# Reshaping a minibinder against pseudouridine synthase B

The starting design is an 87-residue helical minibinder that rests mainly on its second helix. Its target is ribosomal large subunit pseudouridine synthase B from an unclassified Caudoviricetes virus, possibly just one domain of it.

Target sequence: METSIYTGLKFTTSEVNQNFKIKAHTTNKSGKNLNTLLGVSGLIKLVGVEFANKFIERAFNSGQDKHTSKLRSGVRVTFYSH

Starting binder: SLLDRLGDIMERFRPPGSTERLAGKAIRLYVVLNHEIRRALRSSSPRRGIRRLERILNRNARRLERARGSVDAMERVIDETIDELEN

This is the structural model for those sequences.
Amino acid sequence: METSIYTGLKFTTSEVNQNFKIKAHTTNKSGKNLNTLLGVSGLIKLVGVEFANKFIERAFNSGQDKHTSKLRSGVRVTFYSH
Amino acid sequence: SLLDRLGDIMERFRPPGSTERLAGKAIRLYVVLNHEIRRALRSSSPRRGIRRLERILNRNARRLERARGSVDAMERVIDETIDELEN
């Protein structure tokens, strides 16, 4: 069950999901590129509301069809504009 | 269902606060887990494959709870969980 994890979010989840598809990307130990769909809920659960706000703001401000935020260890979160 | 239980277990791997180091590892774990779930579902024994993933996650979720309070210890548990999932 989703709880108060959205406290402090600067955007509605509907607003973000209507504008972006959000995916996480990494390379496994065999060198294969992996990805999975996150959505806003998955992003918040994994990086917390503070980082989620920053990533979403950067994606909106970029004005580009896709915007990538990099985390340590080579993990990337990419926002694809609809 | 088994997939619902895996999702519930995965939530126990959520890092505290906004620790960027742990967030990156948690995302890597999530991506690897989803890949391994898809592999298990395509295998000759999907239920056995999903049960294996569940056992790995349950065991390591307990280790993670004992490691809370130490970023280094939590990172080690997450790294080892990823390695176990990939083998």

Every structure and outcome here is computed, and none is measured.

In binder helix 2, I27 sits against target L46, V47 and V75, Y30 covers target T36, L38 and L46, and V31 lies on the strands around target T26 and L34. Binder R28 hydrogen-bonds to target T26 and the T27 backbone. From helix 1 and the following loop, E11 forms a salt bridge with target K45, while R14 bonds to its backbone. Each trial mutates the current lead, initially this design.

## R28->P and E86->K

The pair ranks far worse. No reliable pose emerges, so new contacts cannot be read. Proline cannot make R28's side-chain hydrogen bonds and probably distorts helix 2, while lysine in helix 4 may repel target K29, which E86 touched.

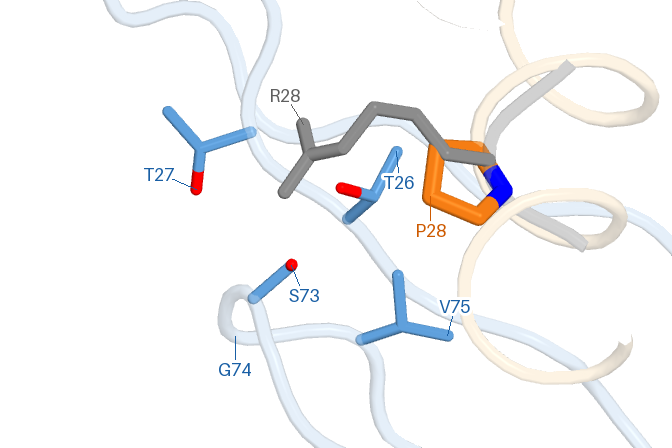
R28->P laid onto the earlier pose near target T26, T27 and V75, with the old side chain gray, the new one orange and target residues blue. In every panel, a dashed line is a polar contact in that particular model; the text follows the consensus of the predictions, so the two can differ.

## A23->Y and I27->F

The calculation strongly disfavors these mutations and cannot place the binder with confidence. Both original residues touch target V47, so aromatic rings may overfill a closely fitted part of the helix 2 interface.

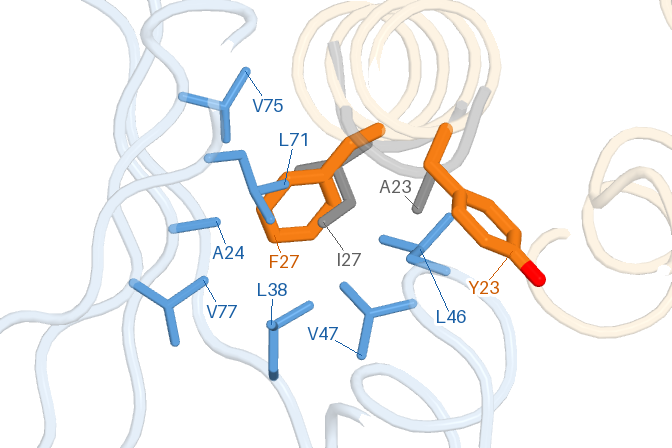
I27->F and A23->Y among target L46, V47, L71 and V75.

## E11->A and S18->E

This variant ranks far better and becomes the current lead. A11 gives up the salt bridge but rests against target K45, with a backbone-to-backbone hydrogen bond, and binder D8 takes over the charge pairing. In the loop, E18 keeps serine's contact with target F51, adds G48 and bonds to the V49 and E50 backbone, despite E50's like charge. A closer seat for helix 1 or a better anchored loop could explain the gain.

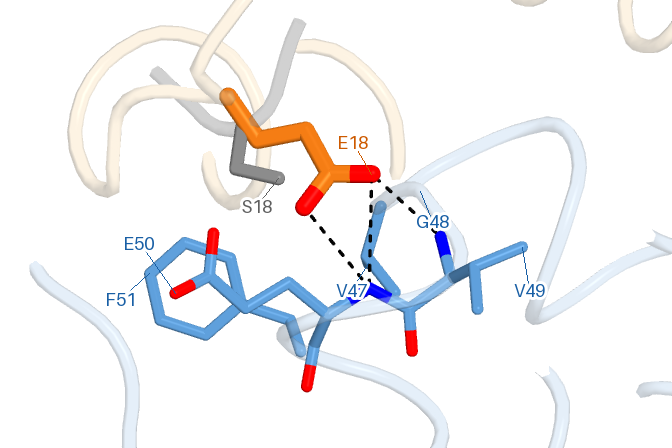
S18->E beside target G48, V49, E50 and F51.

## R14->L, A23->V and I27->F

The result ranks far worse, with no dependable pose. Leucine lacks the polar group with which R14 can grip the target K45 backbone. Added bulk at 23 and 27 may also crowd target V47.

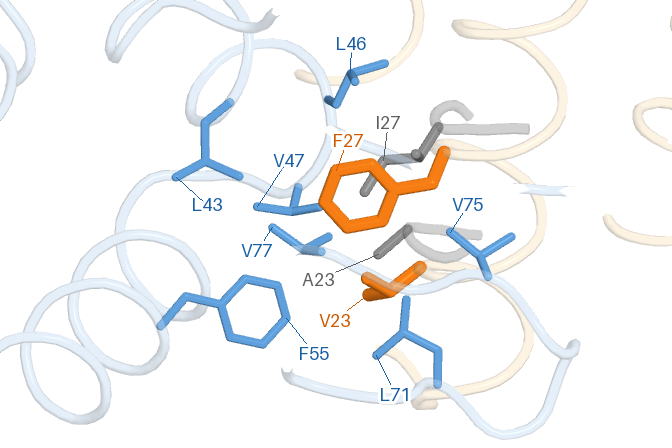
I27->F and A23->V near target L46, V47, L71 and V75.

## E18->F and Y30->V

Together these rank worse. F18 finds no lasting contact where glutamate bonded to the target backbone. V30 still touches target L46 but no longer reaches T36 or L38, suggesting that valine is too short for this patch.

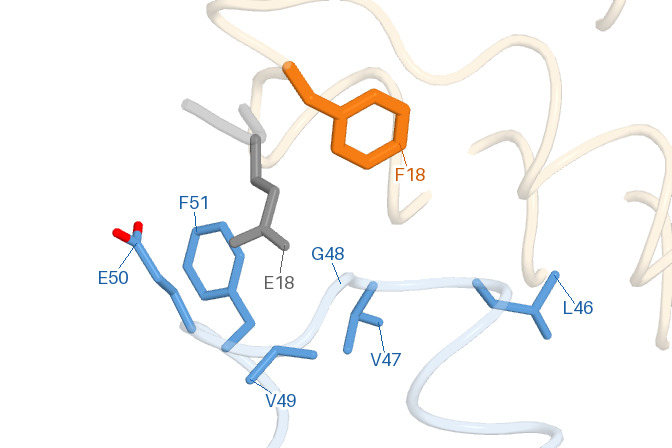
E18->F alongside target G48, V49, E50 and F51.

## D8->W, R14->L and V31->Q

This combination is heavily disfavored, and its placement is uncertain. Tryptophan cannot keep D8's salt bridge with target K45, R14 is again replaced, and polar glutamine takes V31's compact seat on the target strands. Any of these could be responsible.

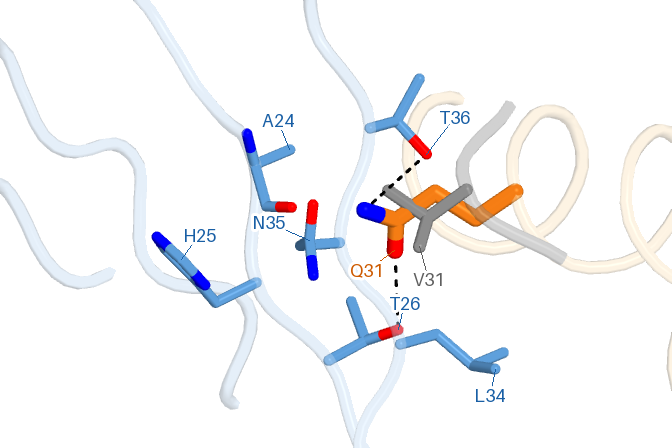
V31->Q over target A24, T26, L34 and T36.

## Y30->W and E86->F

The design ranks far worse. W30 keeps target L38 and L46 but loses T36, while F86 adds target N28 and L34 to its K29 contact. Binder R14 leaves target G48, and E18 loses its bond to target V49. The larger rings may shift the binder enough to loosen its loop.

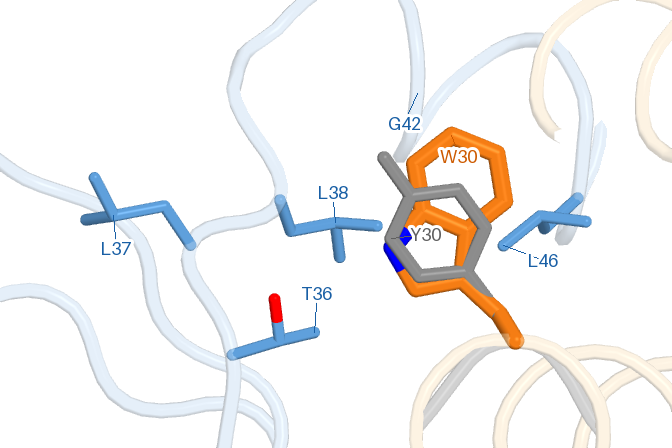
Y30->W near target T36, L38 and L46.

## G7->L and D8->N

The calculation favors this pair, which is carried forward. Glycine only grazed the target, whereas L7 nestles against target G42, K45 and L46. N8 keeps a hydrogen bond to K45 in place of the salt bridge. Leucine plausibly fills empty space and steadies helix 1, though its effect cannot be separated from asparagine's.

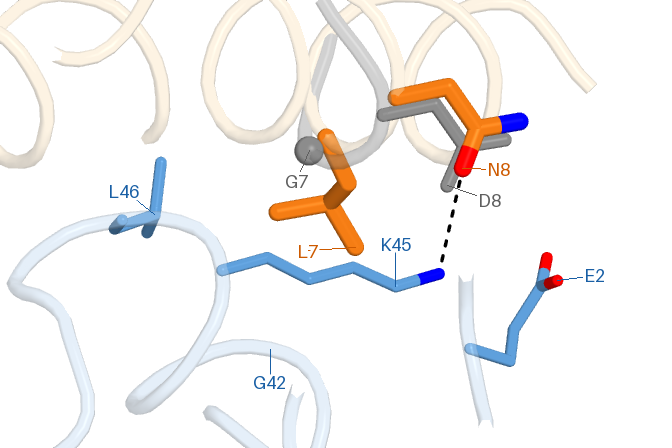
G7->L and D8->N beside target G42, K45 and L46.

## L7->F, R12->N and E86->L

These mutations rank far worse. F7 holds none of leucine's contacts, and binder N8 loses its bond to target K45. Position 12 stays off the interface and 86 stays marginal, so a poorly fitting ring at 7 is the likeliest cause.

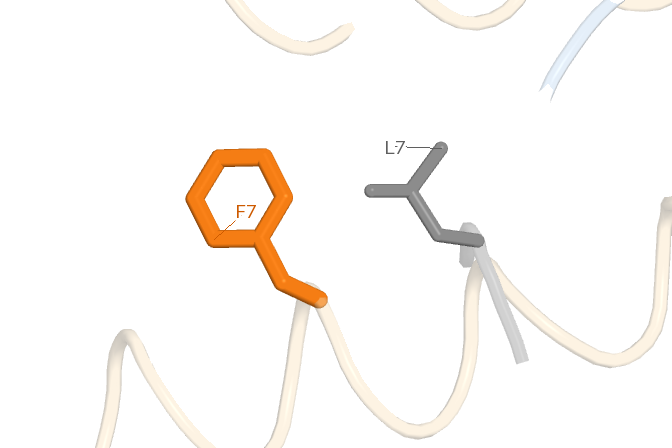
L7->F, with the old binder laid onto the new pose and no target residues drawn.

## M10->F and R28->E

The ranking is about the same, so the current lead stays. F10 touches target L46, as methionine did. E28 still leans on target T26 but lacks arginine's hydrogen bonds, while binder I27 gains target A24 and V77. The gains and losses may cancel.

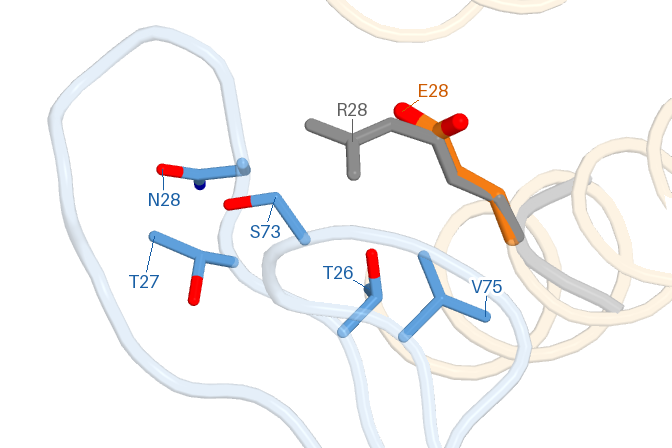
R28->E near target T26, T27 and V75.

## L7->N and R38->I

This variant is strongly disfavored. N7 gives up leucine's hold on target G42, K45 and L46, and I38 makes no stable contact. Since R38 only brushed target N35, losing the nonpolar side chain at 7 probably matters more.

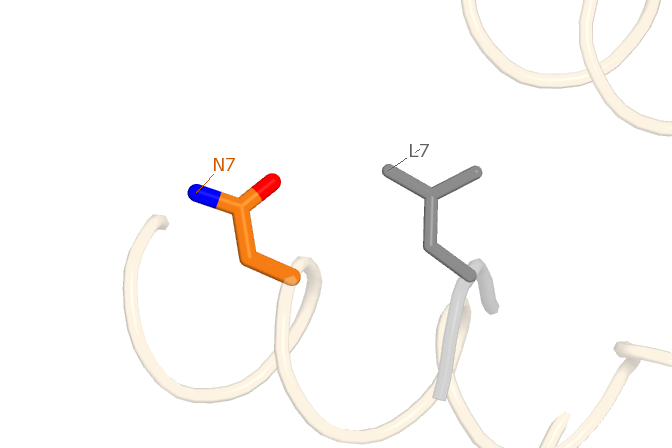
L7->N, with the old binder laid onto the new pose and no target residues drawn.

## M10->F, E18->S and R28->E

This trio ranks better and takes over as the current lead. F10 stays on target L46. S18 sheds glutamate's backbone bonds, along with the like charge near target E50. E28 trades arginine's hydrogen bonds for a salt bridge with target R72 and touches T26 and V75.

Only E18->S separates this from the earlier M10->F and R28->E variant, so serine helps in this setting, perhaps by letting the binder settle where E28 reaches R72. It also hints that A11 drove the earlier gain from E11->A and S18->E.

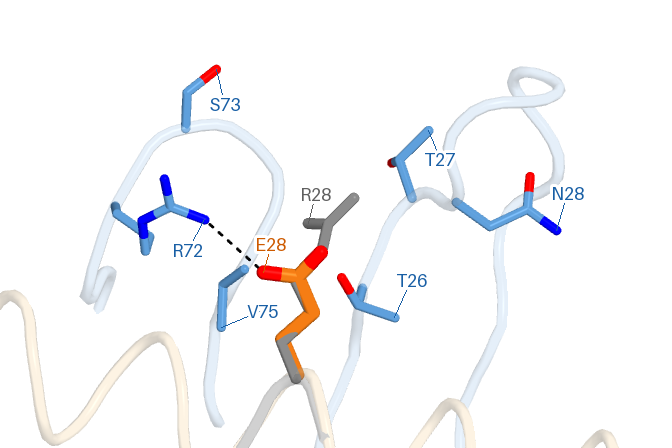
R28->E among target T26, R72, S73 and V75.

## E20->M, A26->G and V31->T

The calculation disfavors this set. M20 adds target F55 to its F51 and L71 contacts, but G26 nearly loses alanine's contact with target L46, and T31 swaps target A24 for T36. Glycine may weaken helix 2, and threonine's hydroxyl may suit the site less well than valine's methyl.

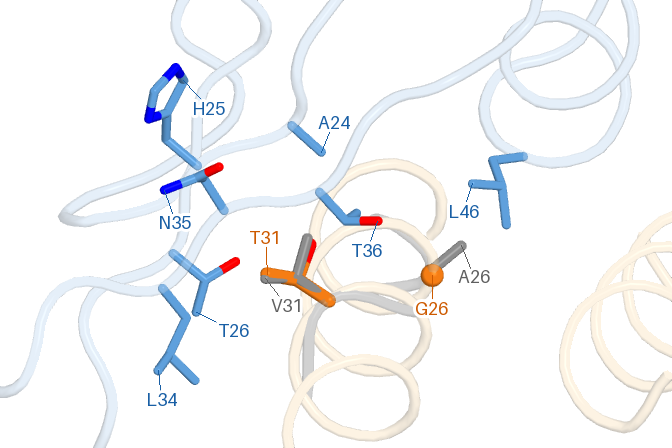
V31->T and A26->G near target A24, T26, L34 and L46.

## K25->H, A26->S and E28->R

These changes rank far worse. H25 loses lysine's contact with target R72, and S26 bonds to the target L46 backbone where alanine simply packed. R28 regains its hydrogen bonds but forfeits the R72 salt bridge, and binder E20 and I27 both leave target L71. The added bonds apparently fail to repay these losses.

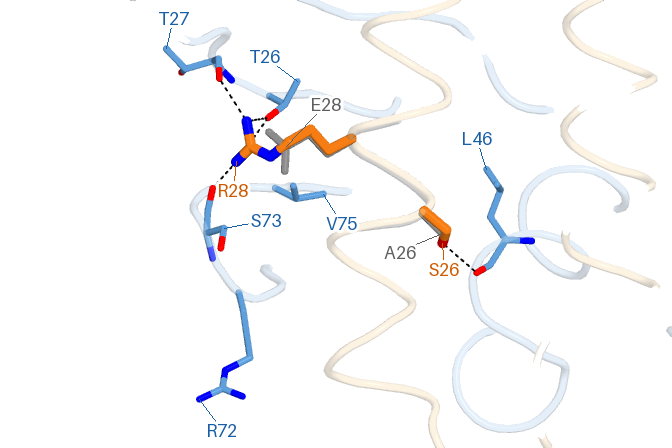
E28->R and A26->S near target T26, L46, R72 and S73.

## V32->F and H35->L

This pair also ranks far worse. F32 reaches target N28 and L34, where valine made only glancing contact, and L35 touches L34 as histidine did. Binder E28 loses its salt bridge to target R72, but the contacts do not clearly explain so large a drop.

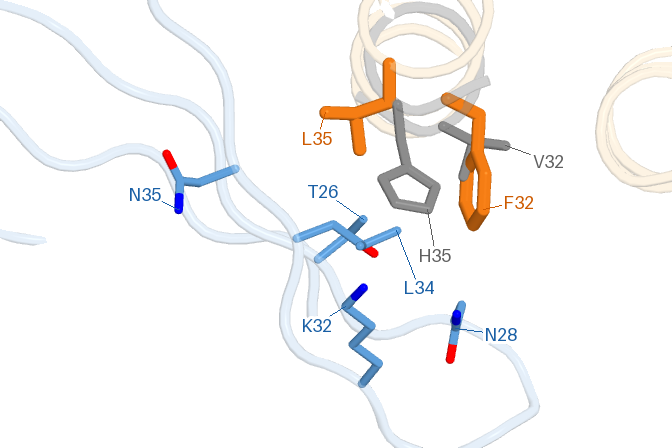
V32->F and H35->L beside target N28, K32 and L34.

## A11->L and I27->F

The calculation strongly disfavors the variant and finds no trustworthy pose. A11 sits close against target K45, and I27 is enclosed by target A24, L46, V47, L71, V75 and V77. Both sites may lack room for larger side chains.

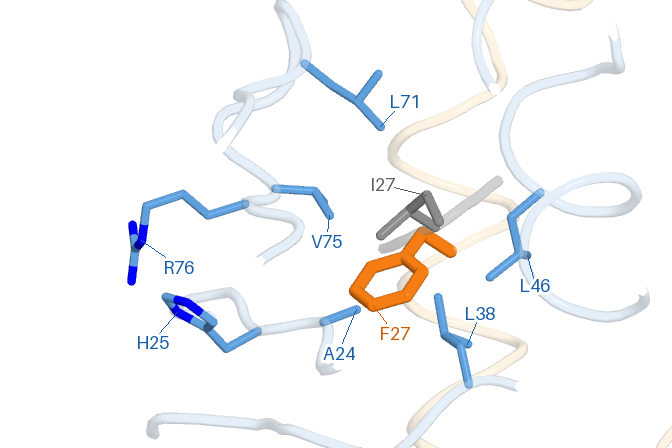
I27->F among target A24, L46, L71 and V75.

## L7->A and E20->L

The outcome ranks far worse. L20 keeps glutamate's contacts with target F51 and L71, but A7 loses its hold on the target. Binder N8, A11 and R14 also lose their contacts or bonds with target K45, suggesting that leucine at 7 helps seat this whole stretch.

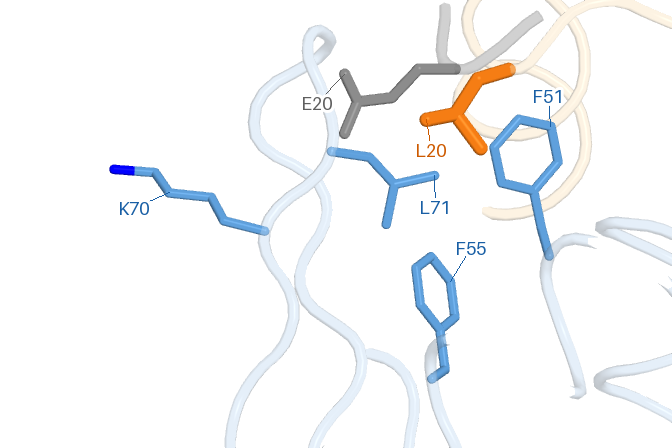
E20->L near target F51, F55 and L71.

## The final design

The best design comes from the M10->F, E18->S and R28->E trial. It ranks far better than the start and has a confidently predicted interface. It carries G7->L, D8->N, M10->F, E11->A and R28->E, with position 18 back to serine.

Final binder: SLLDRLLNIFARFRPPGSTERLAGKAIELYVVLNHEIRRALRSSSPRRGIRRLERILNRNARRLERARGSVDAMERVIDETIDELEN

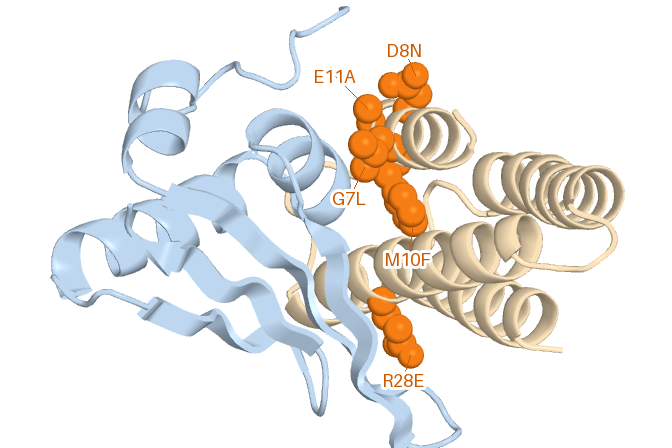
The final complex, with the target pale blue, the binder pale orange and side chains that differ from the start as orange spheres.

## What this target wants

The predictions favor a close nonpolar fit around target L46 and V47, extending onto the neighboring strands. Binder helix 2 supplies I27 at the center, small alanines at 23 and 26, Y30 spanning target T36, L38 and L46, and compact V31 on the strands. Helix 1 adds leucine at 7, a nonpolar residue at 10 and alanine at 11.

Polar contacts border this core: binder N8 bonds to target K45, R14 grips the backbone from target I44 to L46, and E28 pairs with target R72, in a design that has serine at 18.

The calculation disfavors variants with phenylalanine at 27, larger residues at 23, leucine at 14, proline at 28, or the tested replacements for L7, A26, Y30 and V31. These all came with other mutations, so individual blame remains an inference. Across the trials, extra bulk tends to be favored where it fills a gap, and disfavored where the fit is already snug.